The starting design was a 69-residue minibinder of helices and strands, modelled against the UPF0102 protein UT91_C0001G0083 from the Parcubacteria group.

Starting binder: SAAERVREAFGSDTVYVRDPNGDPAEAFAEGMRRLLEVLGADLEEVLEAVEDISFERLDDGSVLLRVRV

Target: MLGQNKKIGKWGEQLAKDFLIKAGYQVIADNWTRKIGEIDLVAIKDNDIVFVEVKTRSTPFCGWGEEAVNHAKKKKISLLIDRYLLEEKKYQDFFPRFDIIIVELISLTPKFIHYENVLLT

A model of the two together, with the target as the first chain:
């Protein structure tokens, strides 16, 4: 179970990256990892820098993926965003935004649900 | 096993799909369709059998999907 979820999540991230590129984003990082956690994708569009959590589901009975990111995860993401902007100074003047992309691998053609500007509070 | 059936059908444990329009979602759908046919399984079962998936954009703008079982 854990190994399969990790596999499909990785494939979902690859598909979500392309989805964003087609939507006009420039993906500037993927799988950005520090001790406290990881950011799945980082992208820019216009003056926004967008931090993306990708959730992939392959069954209709998956109990996660209702667009919810729990409170503990939101705190971790907020710290990771602060860390990213501290390390990558050229993006410090961009407006930070957190998005969630759901990748559904339930039918042959992948489906995408893009939640823009999700609150981290 | 699923890998044995894939090797018998395709000559490799890897299915290659080239999408000339450069669309990874379309390449994925075609790769899964071929695996469904060979394995006689539903999509969930196919995804469980797959070990790795990768996409490569080729010089002509097309996308090559590799699905290793």
């Amino acid at each position: 179970m854990l190994g399969q979820n990790k596999k499909i999540g990785k494939w979902g991230e690859q598909l979500a990256k392309d989805f964003l590129i087609k939507a006009g984003y420039q993906v500037i990082a993927d799988n950005w990892t520090r001790k406290i956690g990881e950011i799945d994708l980082v992208a820019i569009k216009d003056n926004d820098i967008v931090f993306v959590e990708v959730k992939t589901r392959s069954t209709p009975f998956c109990g996660w993926g209702e667009e919810a990111v729990n409170h503990a995860k939101k705190k971790k993401i907020s710290l990771l965003i602060d860390r990213y902007l501290l390390e990558e100074k050229k993006y410090q003047d961009f407006f930070p935004r957190f998005d969630i992309i759901i990748v559904e691998l339930i039918s042959l053609t992948p489906k995408f649900i893009h939640y823009e500007n999700v609150l981290l509070t | 096993s699923a890998a044995e059936r894939v090797r018998e059908a395709f000559g490799s444990d890897t299915v290659y799909v080239r999408d000339p329009n450069g669309d990874p979602a379309e390449a994925f759908a075609e790769g899964m369709r071929r695996l469904l046919e060979v394995l006689g399984a539903d999509l969930e079962e196919v995804l469980e059998a797959v070990e790795d998936i990768s996409f490569e954009r080729l010089d002509d703008g097309s996308v090559l999907l590799r699905v290793r079982v």

The binder's second helix lay across target L15, L105, L108 and P110, while its third helix reached the target's I106–L108 loop and W11. The loop and strand that followed ran along the target helix bearing K7, W11, Q14 and D18. All structures and effects on binding described here were computed predictions, not measurements. Each candidate was compared with its parent, the best design up to that point.

## Candidate 1: V50E

Binder V50, in the loop before the second strand, rested against target W11 and made a backbone hydrogen bond to K7. With glutamate there, predicted binding was far weaker, and the binder could not be placed reliably. A charge was probably poorly tolerated beside the tryptophan ring.

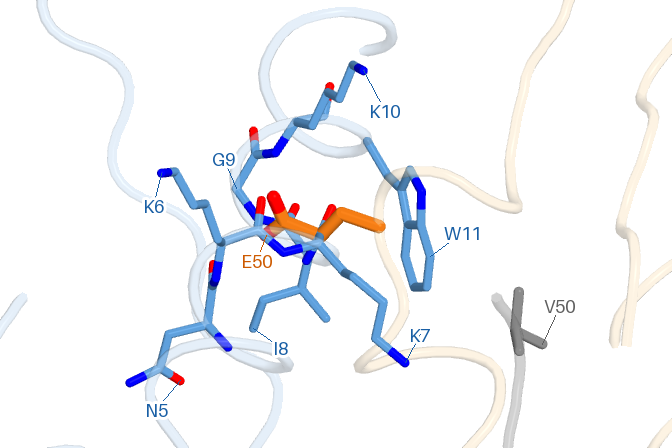
V50E overlaid on the parent's pose near target K7 and W11, with the old side chain gray, the new one orange and target residues blue. Here and below, any dashes link polar atoms that lie close in one sampled model; the text follows the consensus of the predictions, so the two can differ.

## Candidate 2: I53V

In the second strand, I53 touched target W11 and formed a backbone hydrogen bond to Q14. Valine left the modelled interaction essentially unchanged and was not retained. Both contacts survived, suggesting that a slightly smaller branched side chain sufficed.

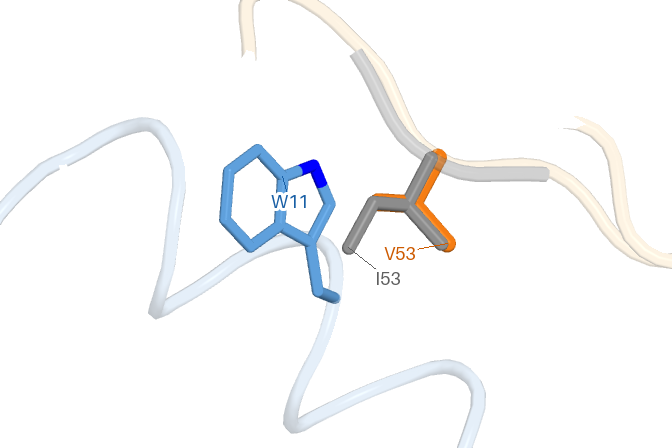
I53V beside target W11.

## Candidate 3: L65A

L65, in the third strand, had no consistent contact with the target. Alanine strengthened predicted binding, and this candidate became the parent. A65 made no steady contact either, so the contacts did not explain the gain.

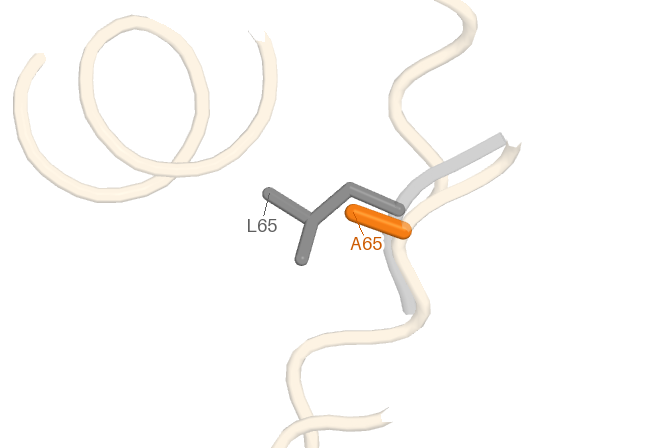
L65A, with no target residue near enough to be drawn.

## Candidate 4: R33K/I53A

R33, in the second helix, leaned on target L108, while I53 met W11 and Q14. The double substitution made the modelled interaction far weaker. K33 still touched L108 and A53 still touched W11, but the hydrogen bond to Q14 was lost. Alanine may have been too small to seat the strand, although neither substitution was tested alone.

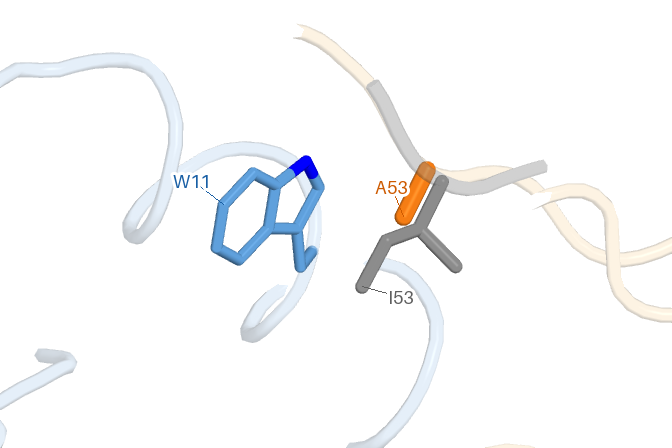
I53A beside target W11.

## Candidate 5: D23S

The binder's loop residue D23 formed a salt bridge with target K22 but lay near the similarly charged D18. Predicted binding stayed about the same with serine, and the parent was kept. S23 only grazed K22, so losing the attraction may have been offset by relieving the repulsion.

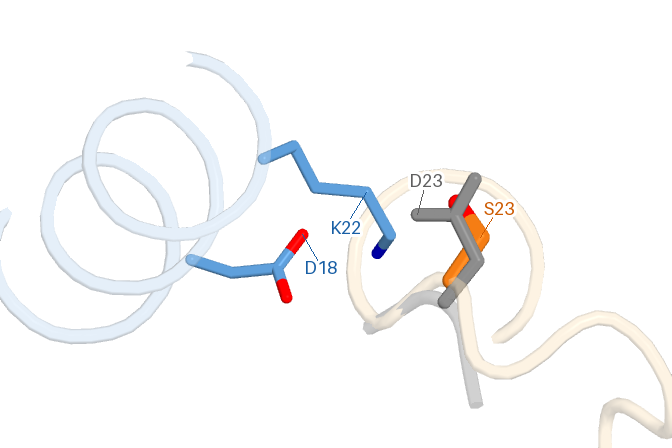
D23S with target D18 and K22.

## Candidate 6: L36R

L36, in the second helix, sat against target L108. Arginine made no appreciable difference to the modelled interaction and was not carried forward. R36 preserved the contact, probably through the hydrocarbon portion of its long side chain.

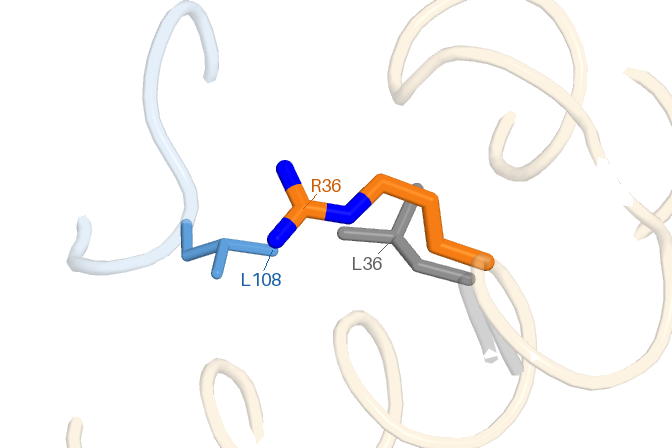
L36R next to target L108.

## Candidate 7: F55L

From the second strand, F55 covered target Q14 and L15. Replacing it with leucine gave much weaker predicted binding. L55 still touched L15, but a backbone hydrogen bond replaced the packing against Q14. The broad aromatic ring apparently covered this helix surface in a way that leucine could not.

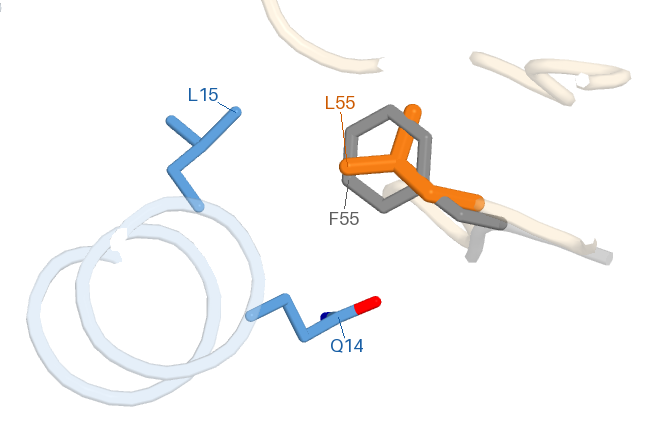
F55L with target Q14 and L15.

## Candidate 8: E48D

In the parent, E48 of the third helix lay against target Q4. The modelled interaction was about as strong with aspartate, and the parent stood. D48 exchanged that contact for a backbone hydrogen bond to target K7, perhaps an even trade.

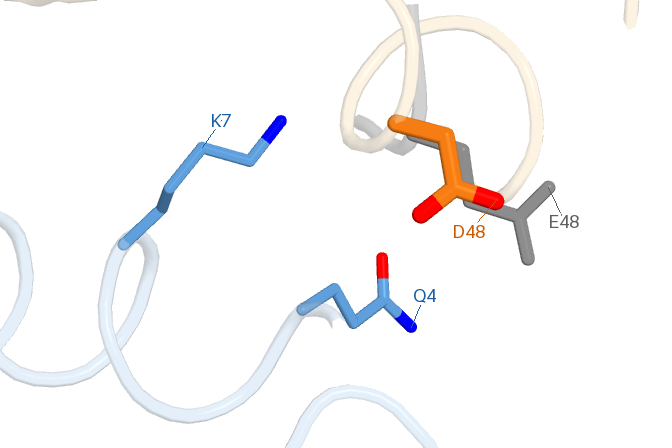
E48D near target Q4 and K7.

## Candidate 9: D23L

Leucine replaced D23, which paired with target K22 and lay close to D18. Predicted binding became weaker. L23 rested against K22 without a salt bridge. Since serine had lost that bridge at no clear cost, the likelier cause was a bulky nonpolar group in charged surroundings.

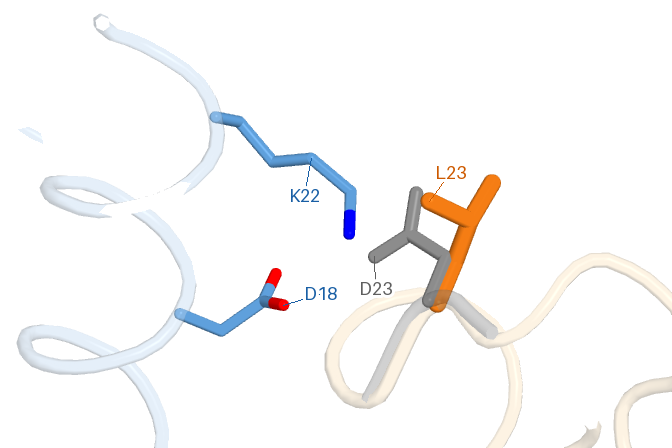
D23L with target D18 and K22.

## Candidate 10: I53V

Valine was again substituted for I53, the neighbour of target W11 and Q14, now in the parent carrying L65A. The modelled interaction held level, and isoleucine stayed. V53 kept both contacts, and binder F28 gained one with W11, evidently without net benefit.

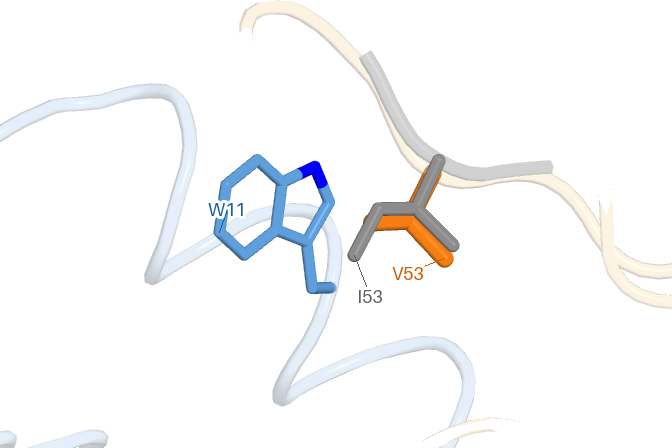
I53V against target W11.

## Candidate 11: F28R/I53P

F28, in the second helix, sat among target L15, L105 and P110, while I53 engaged W11 and Q14. Together, the substitutions left predicted binding far weaker. No dependable binding arrangement emerged. Arginine brought charge to a nonpolar patch, and proline removed a backbone hydrogen-bond donor from a strand; either or both could have been responsible.

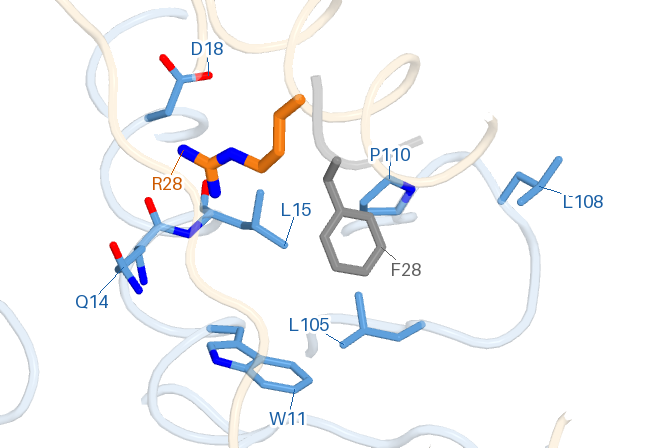
F28R overlaid on the parent's pose near target L15, L105 and P110.

## Candidate 12: V50R

Arginine took the place of V50, which contacted target W11 and K7. The modelled interaction weakened greatly, and the binder's position became uncertain. Since both charges had now fared badly, the site appeared to favor a compact nonpolar residue.

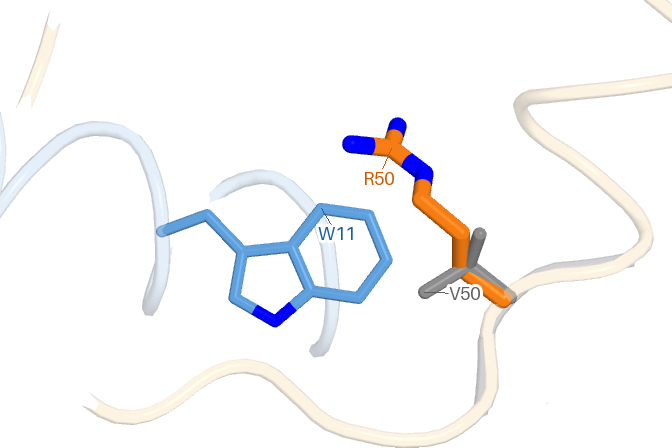
V50R overlaid on the parent's pose beside target W11.

## Candidate 13: D19L/E44Q

D19, in the first strand, had no steady target contact, and E44, in the third helix, only brushed target T59. Predicted binding was stronger, and both substitutions passed into the new parent. L19 likewise lacked a steady contact, while Q44 lightly touched target S58 and T59. Removing negative charge may have helped, but these faint contacts explained little.

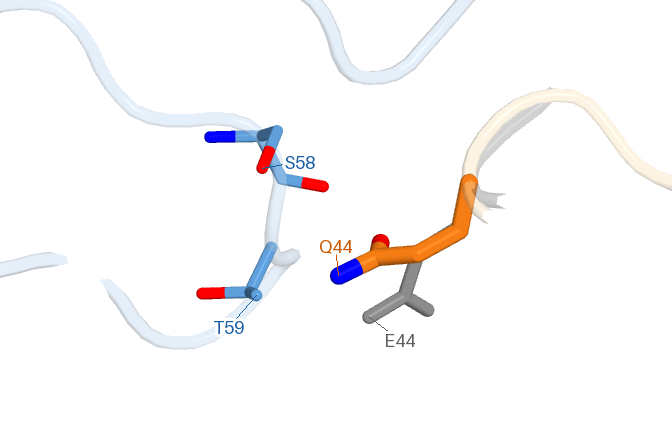
E44Q near target S58 and T59.

## Candidate 14: I53F

Phenylalanine was introduced at I53, which still met target W11 and Q14. This weakened the modelled interaction. F53 kept those contacts and reached target L15, while binder A29 gained contact with T109. However, binder D23, F28 and L43 lost their packing against target K22, L15 and I106, respectively. The larger ring probably displaced other parts of the interface.

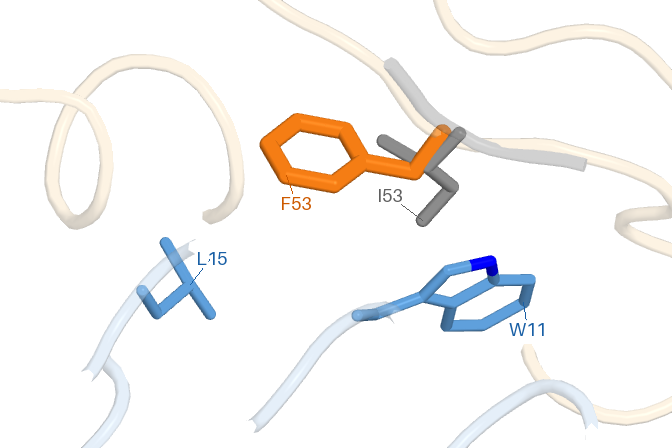
I53F with target W11 and L15.

## Candidate 15: V50E

Glutamate again replaced V50, beside target W11 and K7, this time in the parent carrying D19L/E44Q/L65A. Predicted binding was once more far weaker, with no reliable placement of the binder. The gains elsewhere apparently could not compensate for a charge at this site.

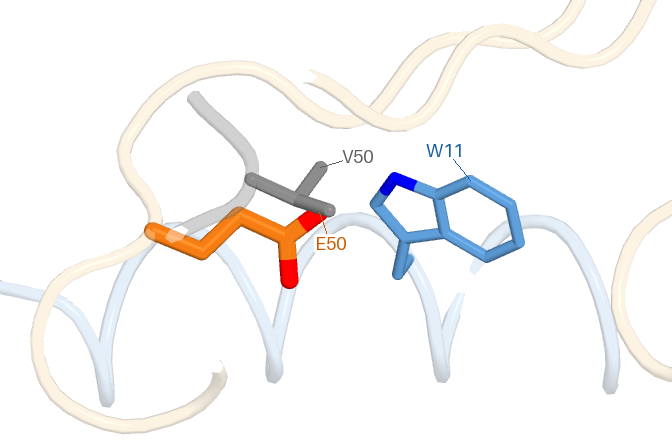
V50E beside target W11.

## Candidate 16: Q44A

Binder Q44 made only glancing contact with target S58 and T59. Alanine left the modelled interaction much as it was, and glutamine was retained. A44 had no consistent contact, suggesting that the earlier gain from D19L/E44Q had not depended on the glutamine side chain itself.

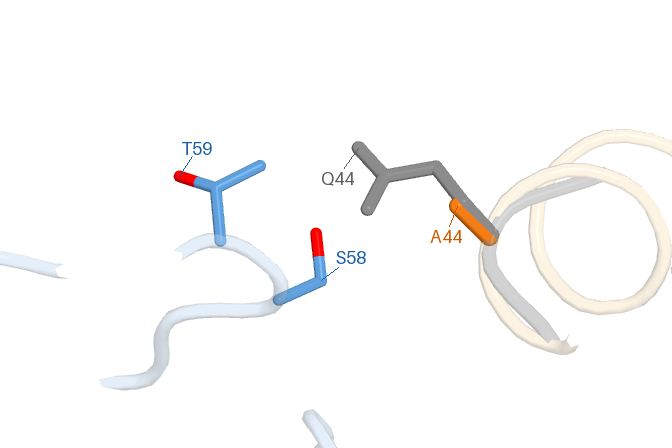
Q44A near target S58 and T59.

## Candidate 17: P24F

P24, at the start of the second helix, rested on target D18. With phenylalanine, the modelled interaction grew stronger, and the substitution was kept. F24 maintained that contact and added a backbone hydrogen bond to D18, while binder A25 reached target F112. Unlike proline, phenylalanine has a backbone NH to donate, so the gain may have come from the backbone as much as from the ring.

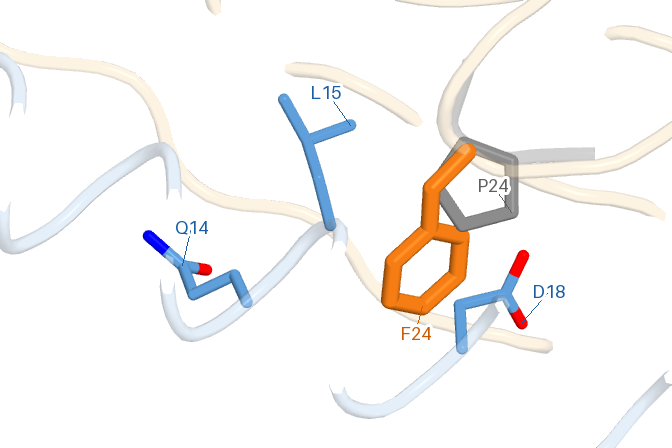
P24F with target Q14, L15 and D18.

## The resulting design

The best design carried D19L/P24F/E44Q/L65A. Its interface was confidently modelled, and its predicted binding was far stronger than that of the starting design.

Final binder: SAAERVREAFGSDTVYVRLPNGDFAEAFAEGMRRLLEVLGADLQEVLEAVEDISFERLDDGSVLARVRV

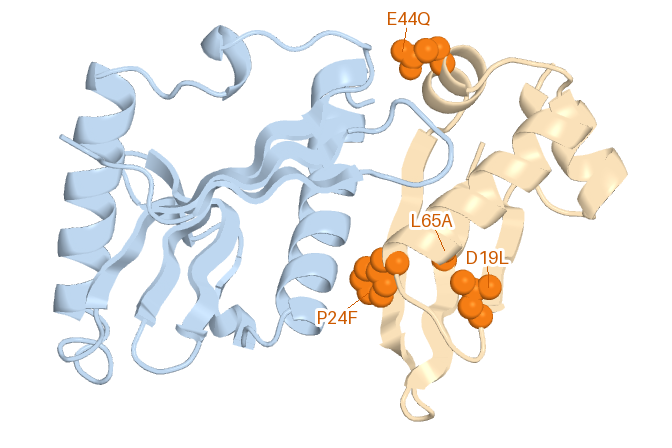
The final complex, with the target pale blue, the binder pale orange and side chains that differ from the start shown as orange spheres.

In this complex, binder A29, R33, L36 and L43 gathered around target L108, and Q44 hydrogen-bonded to the backbone of target S58. Binder D23, D52 and R57 formed salt bridges with target K22, K10 and D18, respectively.

Above all, the predictions favored well-fitted nonpolar side chains against target W11, Q14 and L15: a compact valine at binder position 50, isoleucine or valine at 53, and an aromatic ring at 55. F28 appeared suited to the patch formed by target L15, L105 and P110, although it was never changed alone. Near target D18 and K22, they favored phenylalanine over proline at 24 and a small polar residue at 23, while positions 36, 44 and 48 tolerated the alternatives tried. The changes to avoid, on these predictions, were either charge at 50, a bulky ring at 53, leucine at 23 or 55, and the pairs R33K/I53A and F28R/I53P.